The target is a [ribosomal protein bS18]-alanine N-acetyltransferase from Salinivibrio, or possibly one domain of it.

Target sequence: MSDYQITPLDHDDIERITAIEQRAHHFPWSAPQLAVSPHRFDYHYVLRLPTTPSSIIGYFYARCIAGEGELLNITIDPDYQGQGWGWILLNGMITTLRHAGADSIWLEVRESNLPAKALYHKHGFQVVHRRQEYYRCADGHREDAWIMEKRLT

The binder is a 66-residue minibinder with this starting sequence: LTLKDRIAMAELRQRFEKVRAVPLEYDPEFDENPDFQRVYREFQAARSPGALKEALWKLLSVVAKL

Predicted starting complex, target first:
């Protein structure tokens, strides 16, 4: 395992994060969405490798309101997927929200996103609801979303 | 409803109210917000833990937009 750091997202990171987001997702967040300054409930973090200059290989956008944590976006650079970094970054997110006072963490995920669903199940997230035809698809149809929750008690 | 469901529902109602209280600290008219009102009607109508979880999840979205 290489050394790594998970640190708050800096405005200088946005250009590189935007490039990763576009390669990683069929429906990426826009640059303005990625560049939004964190509100007092928001936790926007970057996974960095200790290269020169340091390499960004992933990030997460999360928030915590009154003990209710929410993962909004978690992304690993496609060139680094399948190497265990998703598990590391997910753990970092959970630790961050636990320190913020989260008693639970919520997320939503496309039904077709099998790798993410497997990762979340492995970490103890459970499906609590399904929203039919919630997410857009490239072909104009919609697919279901899974709403998952992990209790941190 | 089972006893387990009633306990879960009571917990979820408390969680909902804790989240609702946050925006009232900086927006005393938050209860008038149309998006909140829509979620609150779903909360009041909820008859299962699943429906309460959905209402709570929607409330988080409303509060986060403030």

The site lies mostly on the target's strands, where hydrophobic I65, W106, V128 and I147 sit among charged R63, E68, R131, E149 and R151. Target loops add H39, R40, F41, A66 and D103.

All structures and binding changes described here are computed predictions, not experimental observations. Each mutant carries substitutions in the binder and is compared with the working design, the best so far, from which it is made.

Problem: Binder L56, in helix 3, rests against target W106. Is L56W predicted to help or harm binding?

Solution: It harms predicted binding, so leucine stays. The tryptophan touches target E68 as well as W106, but nearby contacts shift, and binder K53 loses target W106 and E149. The large ring may crowd its neighbours.

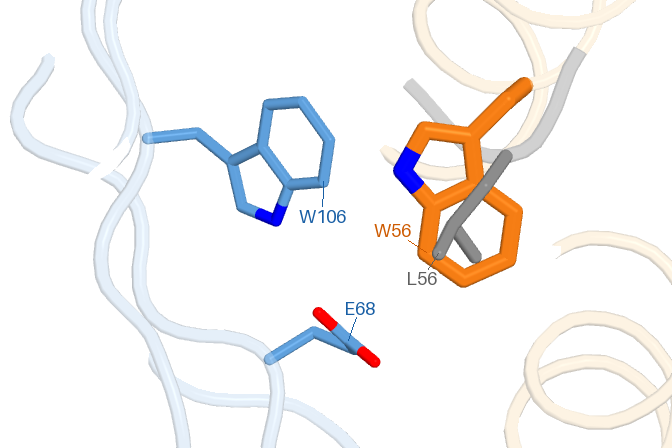
L56W beside target E68 and W106, with the old side chain gray, the new one orange and target residues blue. Here and below, any dashes link polar atoms that lie close in one sampled model; some don't hold up in repeat predictions, and the text doesn't count them.

Problem: Binder R15, in helix 1, forms salt bridges with target E68 and E149 and a hydrogen bond to S104, close to the like-charged R151. Binder V63, in helix 3, touches target I65. What do R15V and V63I together do to modelled binding?

Solution: They impair it severely and are dropped. The mutant cannot be placed reliably on the target. Losing arginine's polar network is a likely cause, though the pair leaves neither substitution isolated.

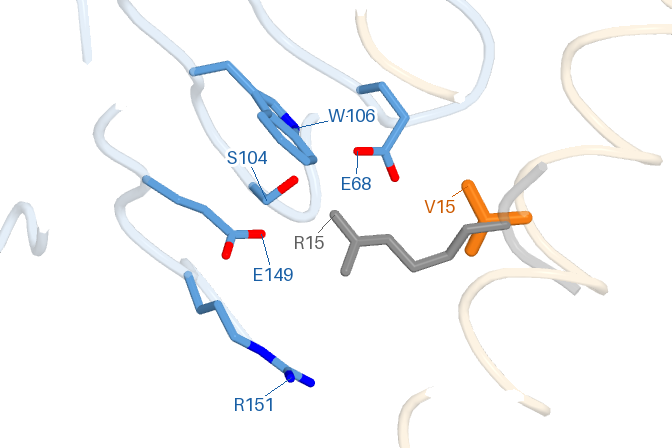
R15V with target E68, S104, W106, E149 and R151.

Problem: In helix 1, binder E11 forms a salt bridge with target R151, while binder P23 makes no lasting contact. True or false: E11D with P23A changes predicted binding very little.

Solution: False; predicted binding improves, and both enter the working design. D11 keeps the bridge, and A23 still has no regular partner. Binder V19 and V22 now meet target A66, and binder Y26 meets target F41. Removing proline may regularize the helix, or the shorter acid may draw it closer; the effects cannot be separated.

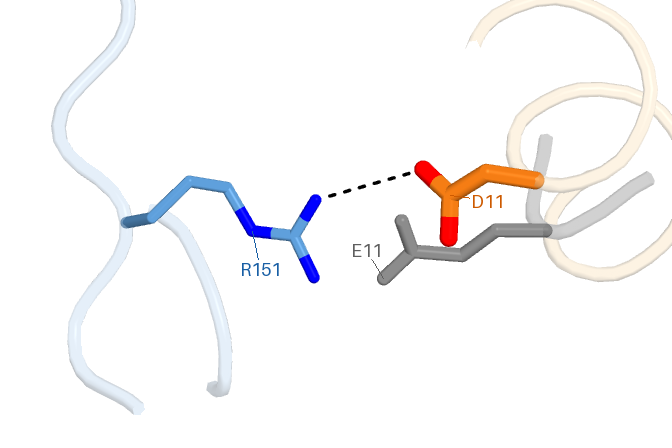
E11D beside target R151.

Problem: Binder K18, in helix 1, only grazes target A66 and D103. Is the K18R version expected to bind better than the working design?

Solution: No, they are predicted to be on par, and lysine stays. Arginine merely brushes target A66, so it seems to offer nothing extra.

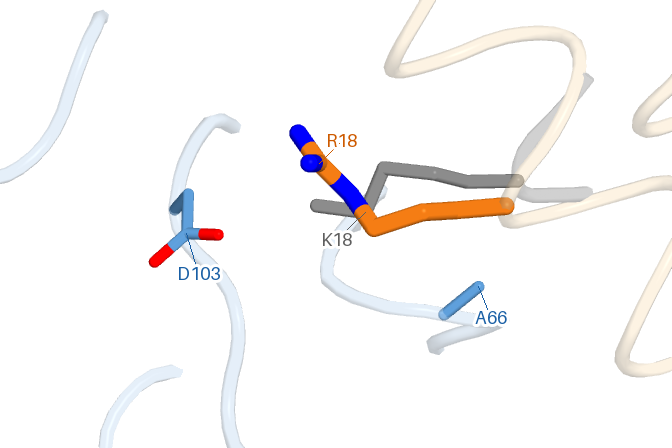
K18R near target A66 and D103.

Problem: Binder K53, in helix 3, lies against target W106 and V128. Tell me plainly whether K53R helps or harms computed binding.

Solution: It helps, and is carried forward. R53 keeps target V128 and trades W106 for a salt bridge with E149, while binder W57 gains contact with target R131. Arginine's longer reach toward the acid may explain the predicted gain in this setting.

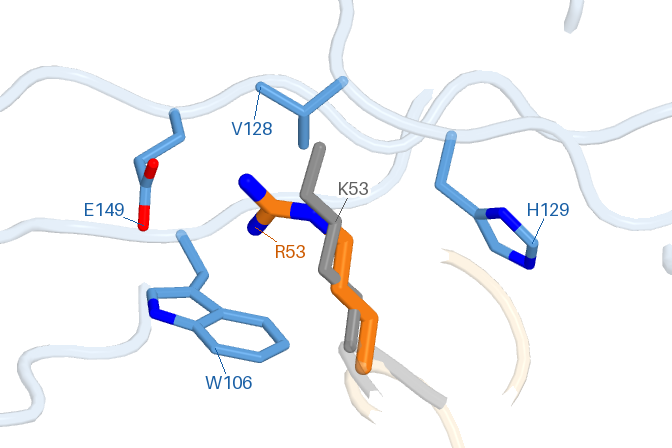
K53R among target W106, V128, H129 and E149.

Problem: Binder V19, in helix 1, sits against target A66. Explain what V19W does to predicted binding.

Solution: It impairs it greatly, so valine stays. No trustworthy bound arrangement emerges. Probably the helix lies too close to this target loop to accommodate an indole ring.

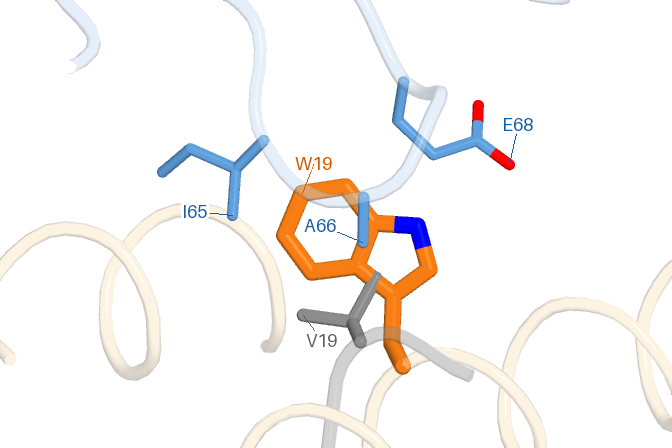
V19W with target I65, A66 and E68.

Problem: Binder R15 engages target E68, E149 and S104, and the binder's terminal loop residue L66 makes a backbone hydrogen bond to target R40. True or false: R15Q with L66F hardly changes modelled binding.

Solution: False; modelled binding deteriorates sharply, and neither is kept. F66 retains the backbone bond. Q15 hydrogen-bonds to target E68 and the A66 backbone but cannot form salt bridges, and binder D11 loses its bridge to target R151. The missing positive charge is the likelier cause, although L66F may contribute.

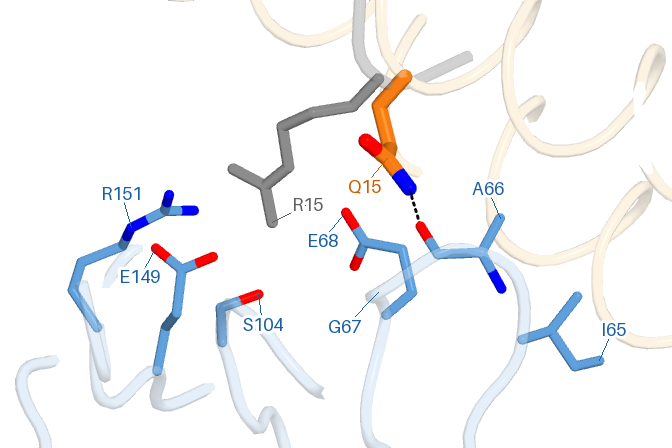
R15Q with target residues including A66, E68, S104 and E149.

Problem: Binder L56 touches target W106, and binder L66 bonds through its backbone to target R40. Could you check whether a version with L56N and L66I is predicted to bind better?

Solution: It is predicted to bind about equally well, so both leucines remain. N56 has no consistent partner, binder R53 picks up target W106, and the I66 backbone bonds to target H39 and R40. Either the changes offset each other or neither leucine side chain matters much.

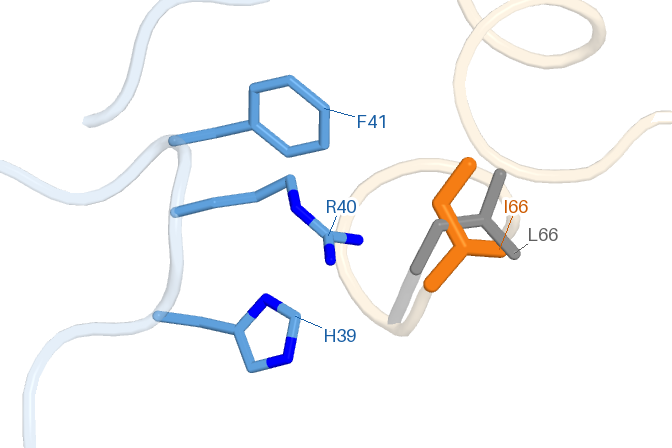
L66I beside target H39, R40 and F41.

Problem: In the working design, which now includes R53, binder K18 contacts target A66 and forms a salt bridge with D103. Does K18R help or harm predicted binding here?

Solution: Neither, really, and lysine stays. Arginine keeps those contacts, adding a salt bridge to target E68 and a hydrogen bond to the A66 backbone. The contacts alone do not explain why this brings no benefit.

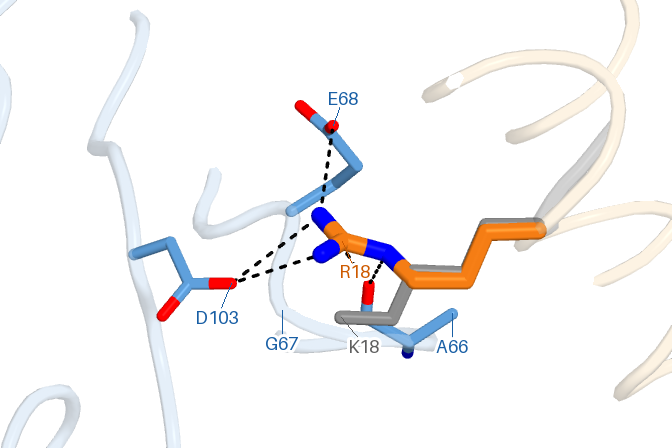
K18R with target A66, G67, E68 and D103.

Problem: Binder R15 pairs with target E68 and E149 and hydrogen-bonds to S104. What does R15Y alone do to computed binding?

Solution: It impairs it severely, so arginine is retained. Tyrosine leans on target E68 and D103 and hydrogen-bonds to R151, but the salt bridges vanish, and binder K18 and V19 lose target A66. Together with the valine and glutamine mutants, this suggests that the acidic patch needs a long, positive side chain.

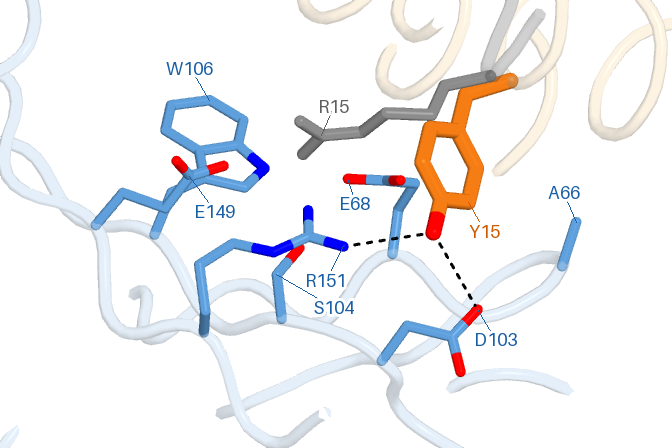
R15Y with target residues including E68, D103, E149 and R151.

Problem: Binder W57, in helix 3, lies across target W106, R131 and I147. True or false: W57L makes little difference to predicted binding.

Solution: False; predicted binding improves, and L57 joins the working design. Leucine touches only target W106, but binder L12 and R53 now reach that ring too. R53 also exchanges its bridge to target E149 for a hydrogen bond to the V128 backbone. The smaller side chain plausibly lets both helices settle around the target's tryptophan.

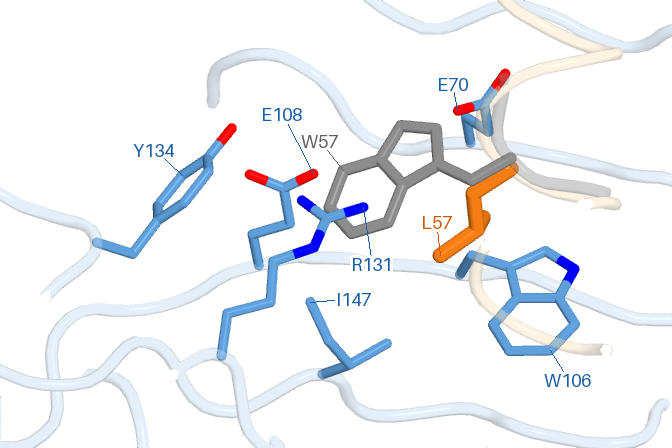
W57L with target residues including W106, R131 and I147.

Problem: Binder K18 still contacts target A66 and pairs with D103. Is the K18N version expected to be the better binder?

Solution: No, the two are level in the predictions, and K18 remains. Asparagine loses the salt bridge and only skims target A66, suggesting that this bridge contributes little.

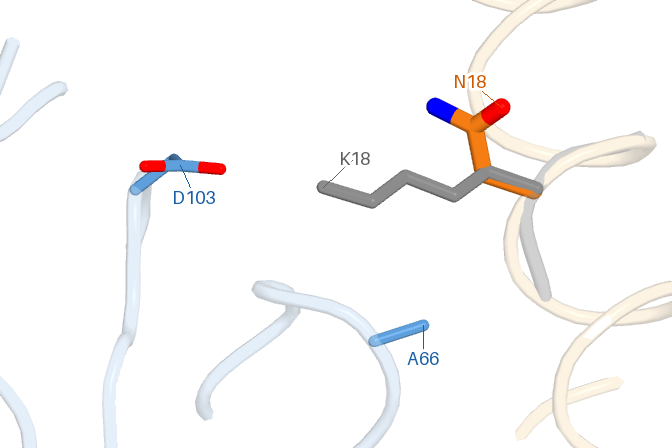
K18N near target A66 and D103.

Problem: Binder E54, in helix 3, rests on target H129 and R131, with a hydrogen bond to the first and a salt bridge to the second. Does E54H help or harm modelled binding?

Solution: Neither, so glutamate stays. Histidine replaces those contacts with a hydrogen bond to target R131, and binder R53 loses its bond to the target V128 backbone. A polar partner may suffice here without a negative charge.

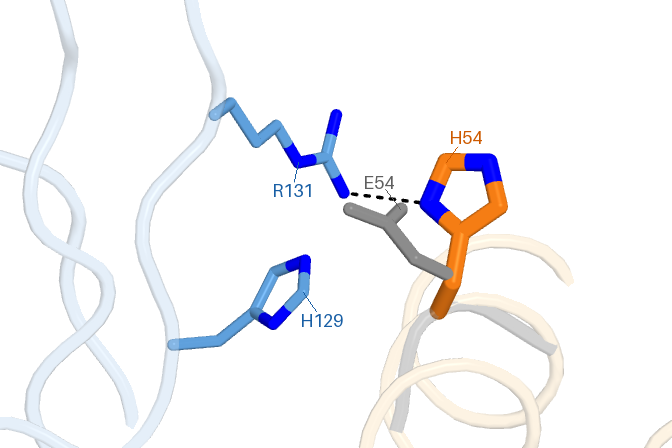
E54H beside target H129 and R131.

Problem: Binder S61, in helix 3, hydrogen-bonds to target R63. Explain what S61P does to predicted binding.

Solution: It leaves it essentially unchanged and is not adopted. Proline scarcely reaches target R63; binder L56 gains target E68, while binder L60 loses target I65. The hydrogen bond seems dispensable, and proline may be tolerated because the helix ends soon afterward.

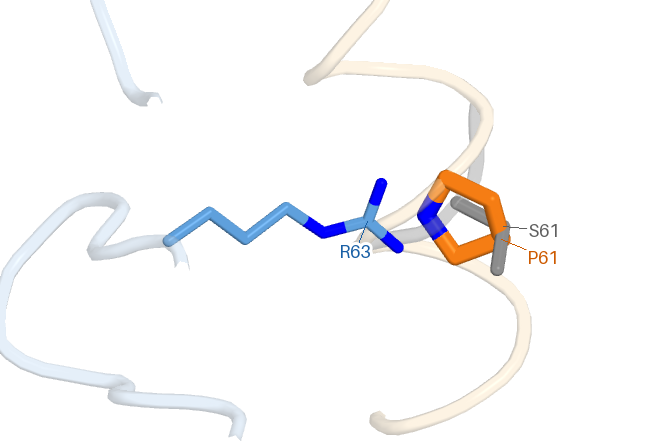
S61P beside target R63.

Problem: Binder K18 contacts target A66 and D103. Binder R53 lies against target W106 and V128, bonding to the latter's backbone. True or false: K18Y with R53I changes computed binding very little.

Solution: True, and the working design stands. Y18 keeps only target A66. I53 loses the hydrogen bond but touches target W106, V128 and H129, and binder L56 regains target W106. With arginine's bridge to target E149 already gone, nonpolar contact may be most of what binder position 53 supplies, though the substitutions could mask each other.

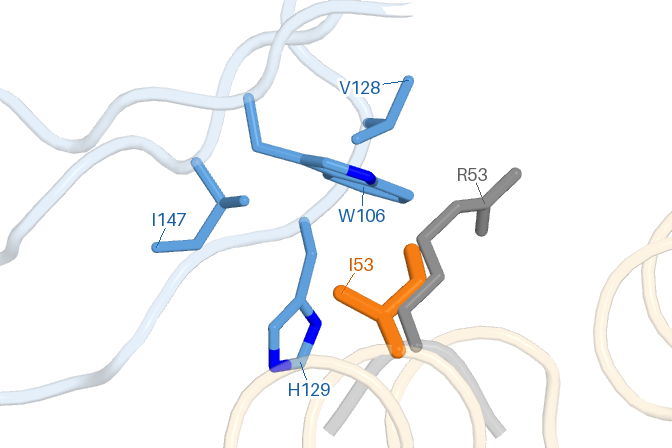
R53I among target W106, V128, H129 and I147.

Problem: Binder G50, in helix 3, makes only glancing contact with target H129. Would you check whether G50D gives a better predicted binder?

Solution: No, predicted binding is comparable, and glycine stays. Aspartate sits against target H129, but the added contact may merely repay the cost of partly shielding a charge from water.

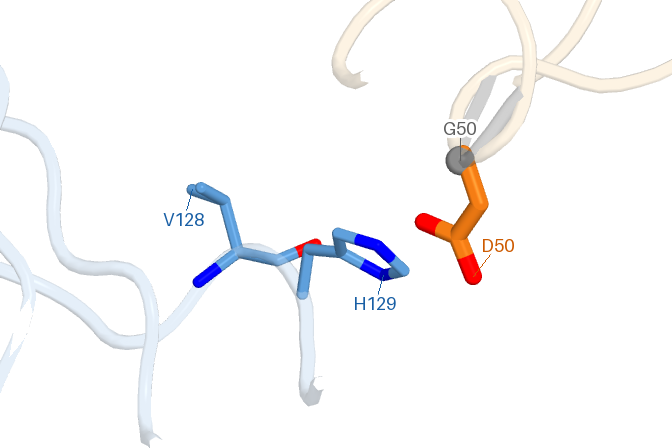
G50D near target V128 and H129.

Problem: Binder Y26, in helix 1, nestles against target R40 and F41. Plainly, is Y26F predicted to help or harm binding?

Solution: Neither, really, so tyrosine is kept. Phenylalanine holds both contacts, although binder L66 loses its backbone bond to target H39. The ring appears to serve just as well without the hydroxyl.

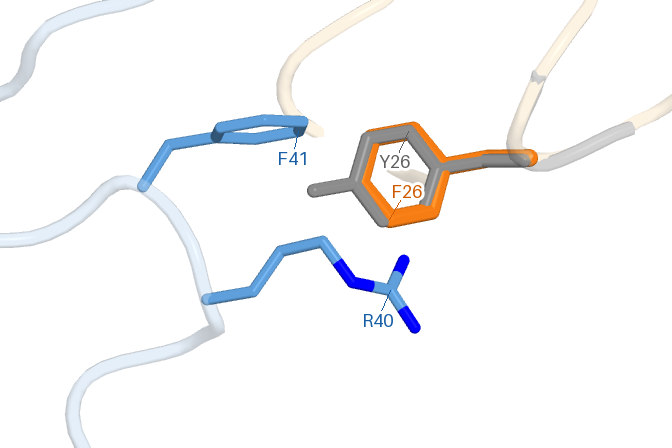
Y26F beside target R40 and F41.

The best design overall carries E11D, P23A, K53R and W57L. It is predicted to bind far better than the start, and its interface is modelled with confidence.

Final sequence: LTLKDRIAMADLRQRFEKVRAVALEYDPEFDENPDFQRVYREFQAARSPGALREALLKLLSVVAKL

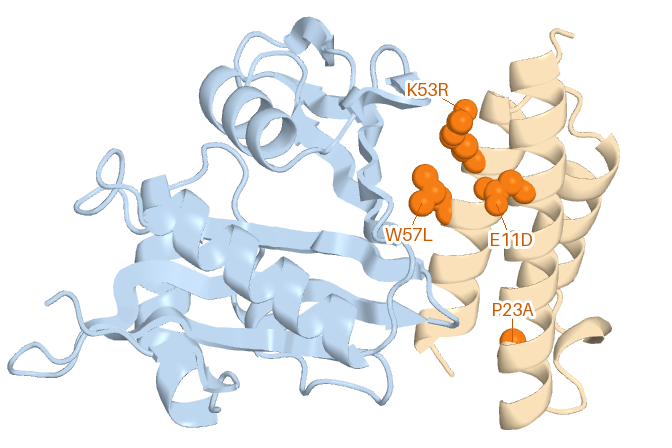
The final complex, with the target pale blue, the binder pale orange and side chains that differ from the start as orange spheres.

On binder helix 1, the predictions most clearly favor arginine at 15, facing target E68, E149 and S104. They also favor a compact residue such as valine at 19 against target A66 and, as a pair, aspartate at 11 opposite target R151 with alanine at 23. Either tyrosine or phenylalanine at 26 covers target R40 and F41.

On binder helix 3, they favor leucine over tryptophan at 57, beside target W106. Arginine is preferred to lysine at 53, near target V128, though isoleucine appears acceptable alongside L57 and Y18. Binder L60, V63 and A64 supply nonpolar contact around target I65 and R63, but their individual importance is untested. Binder positions 18, 50, 54 and 61 tolerate the alternatives tried, without gain.

The predictions argue against replacing binder R15 with an uncharged residue, and against tryptophan at binder positions 19, 56 and 57, where a modest hydrophobic side chain seems to fit this target better.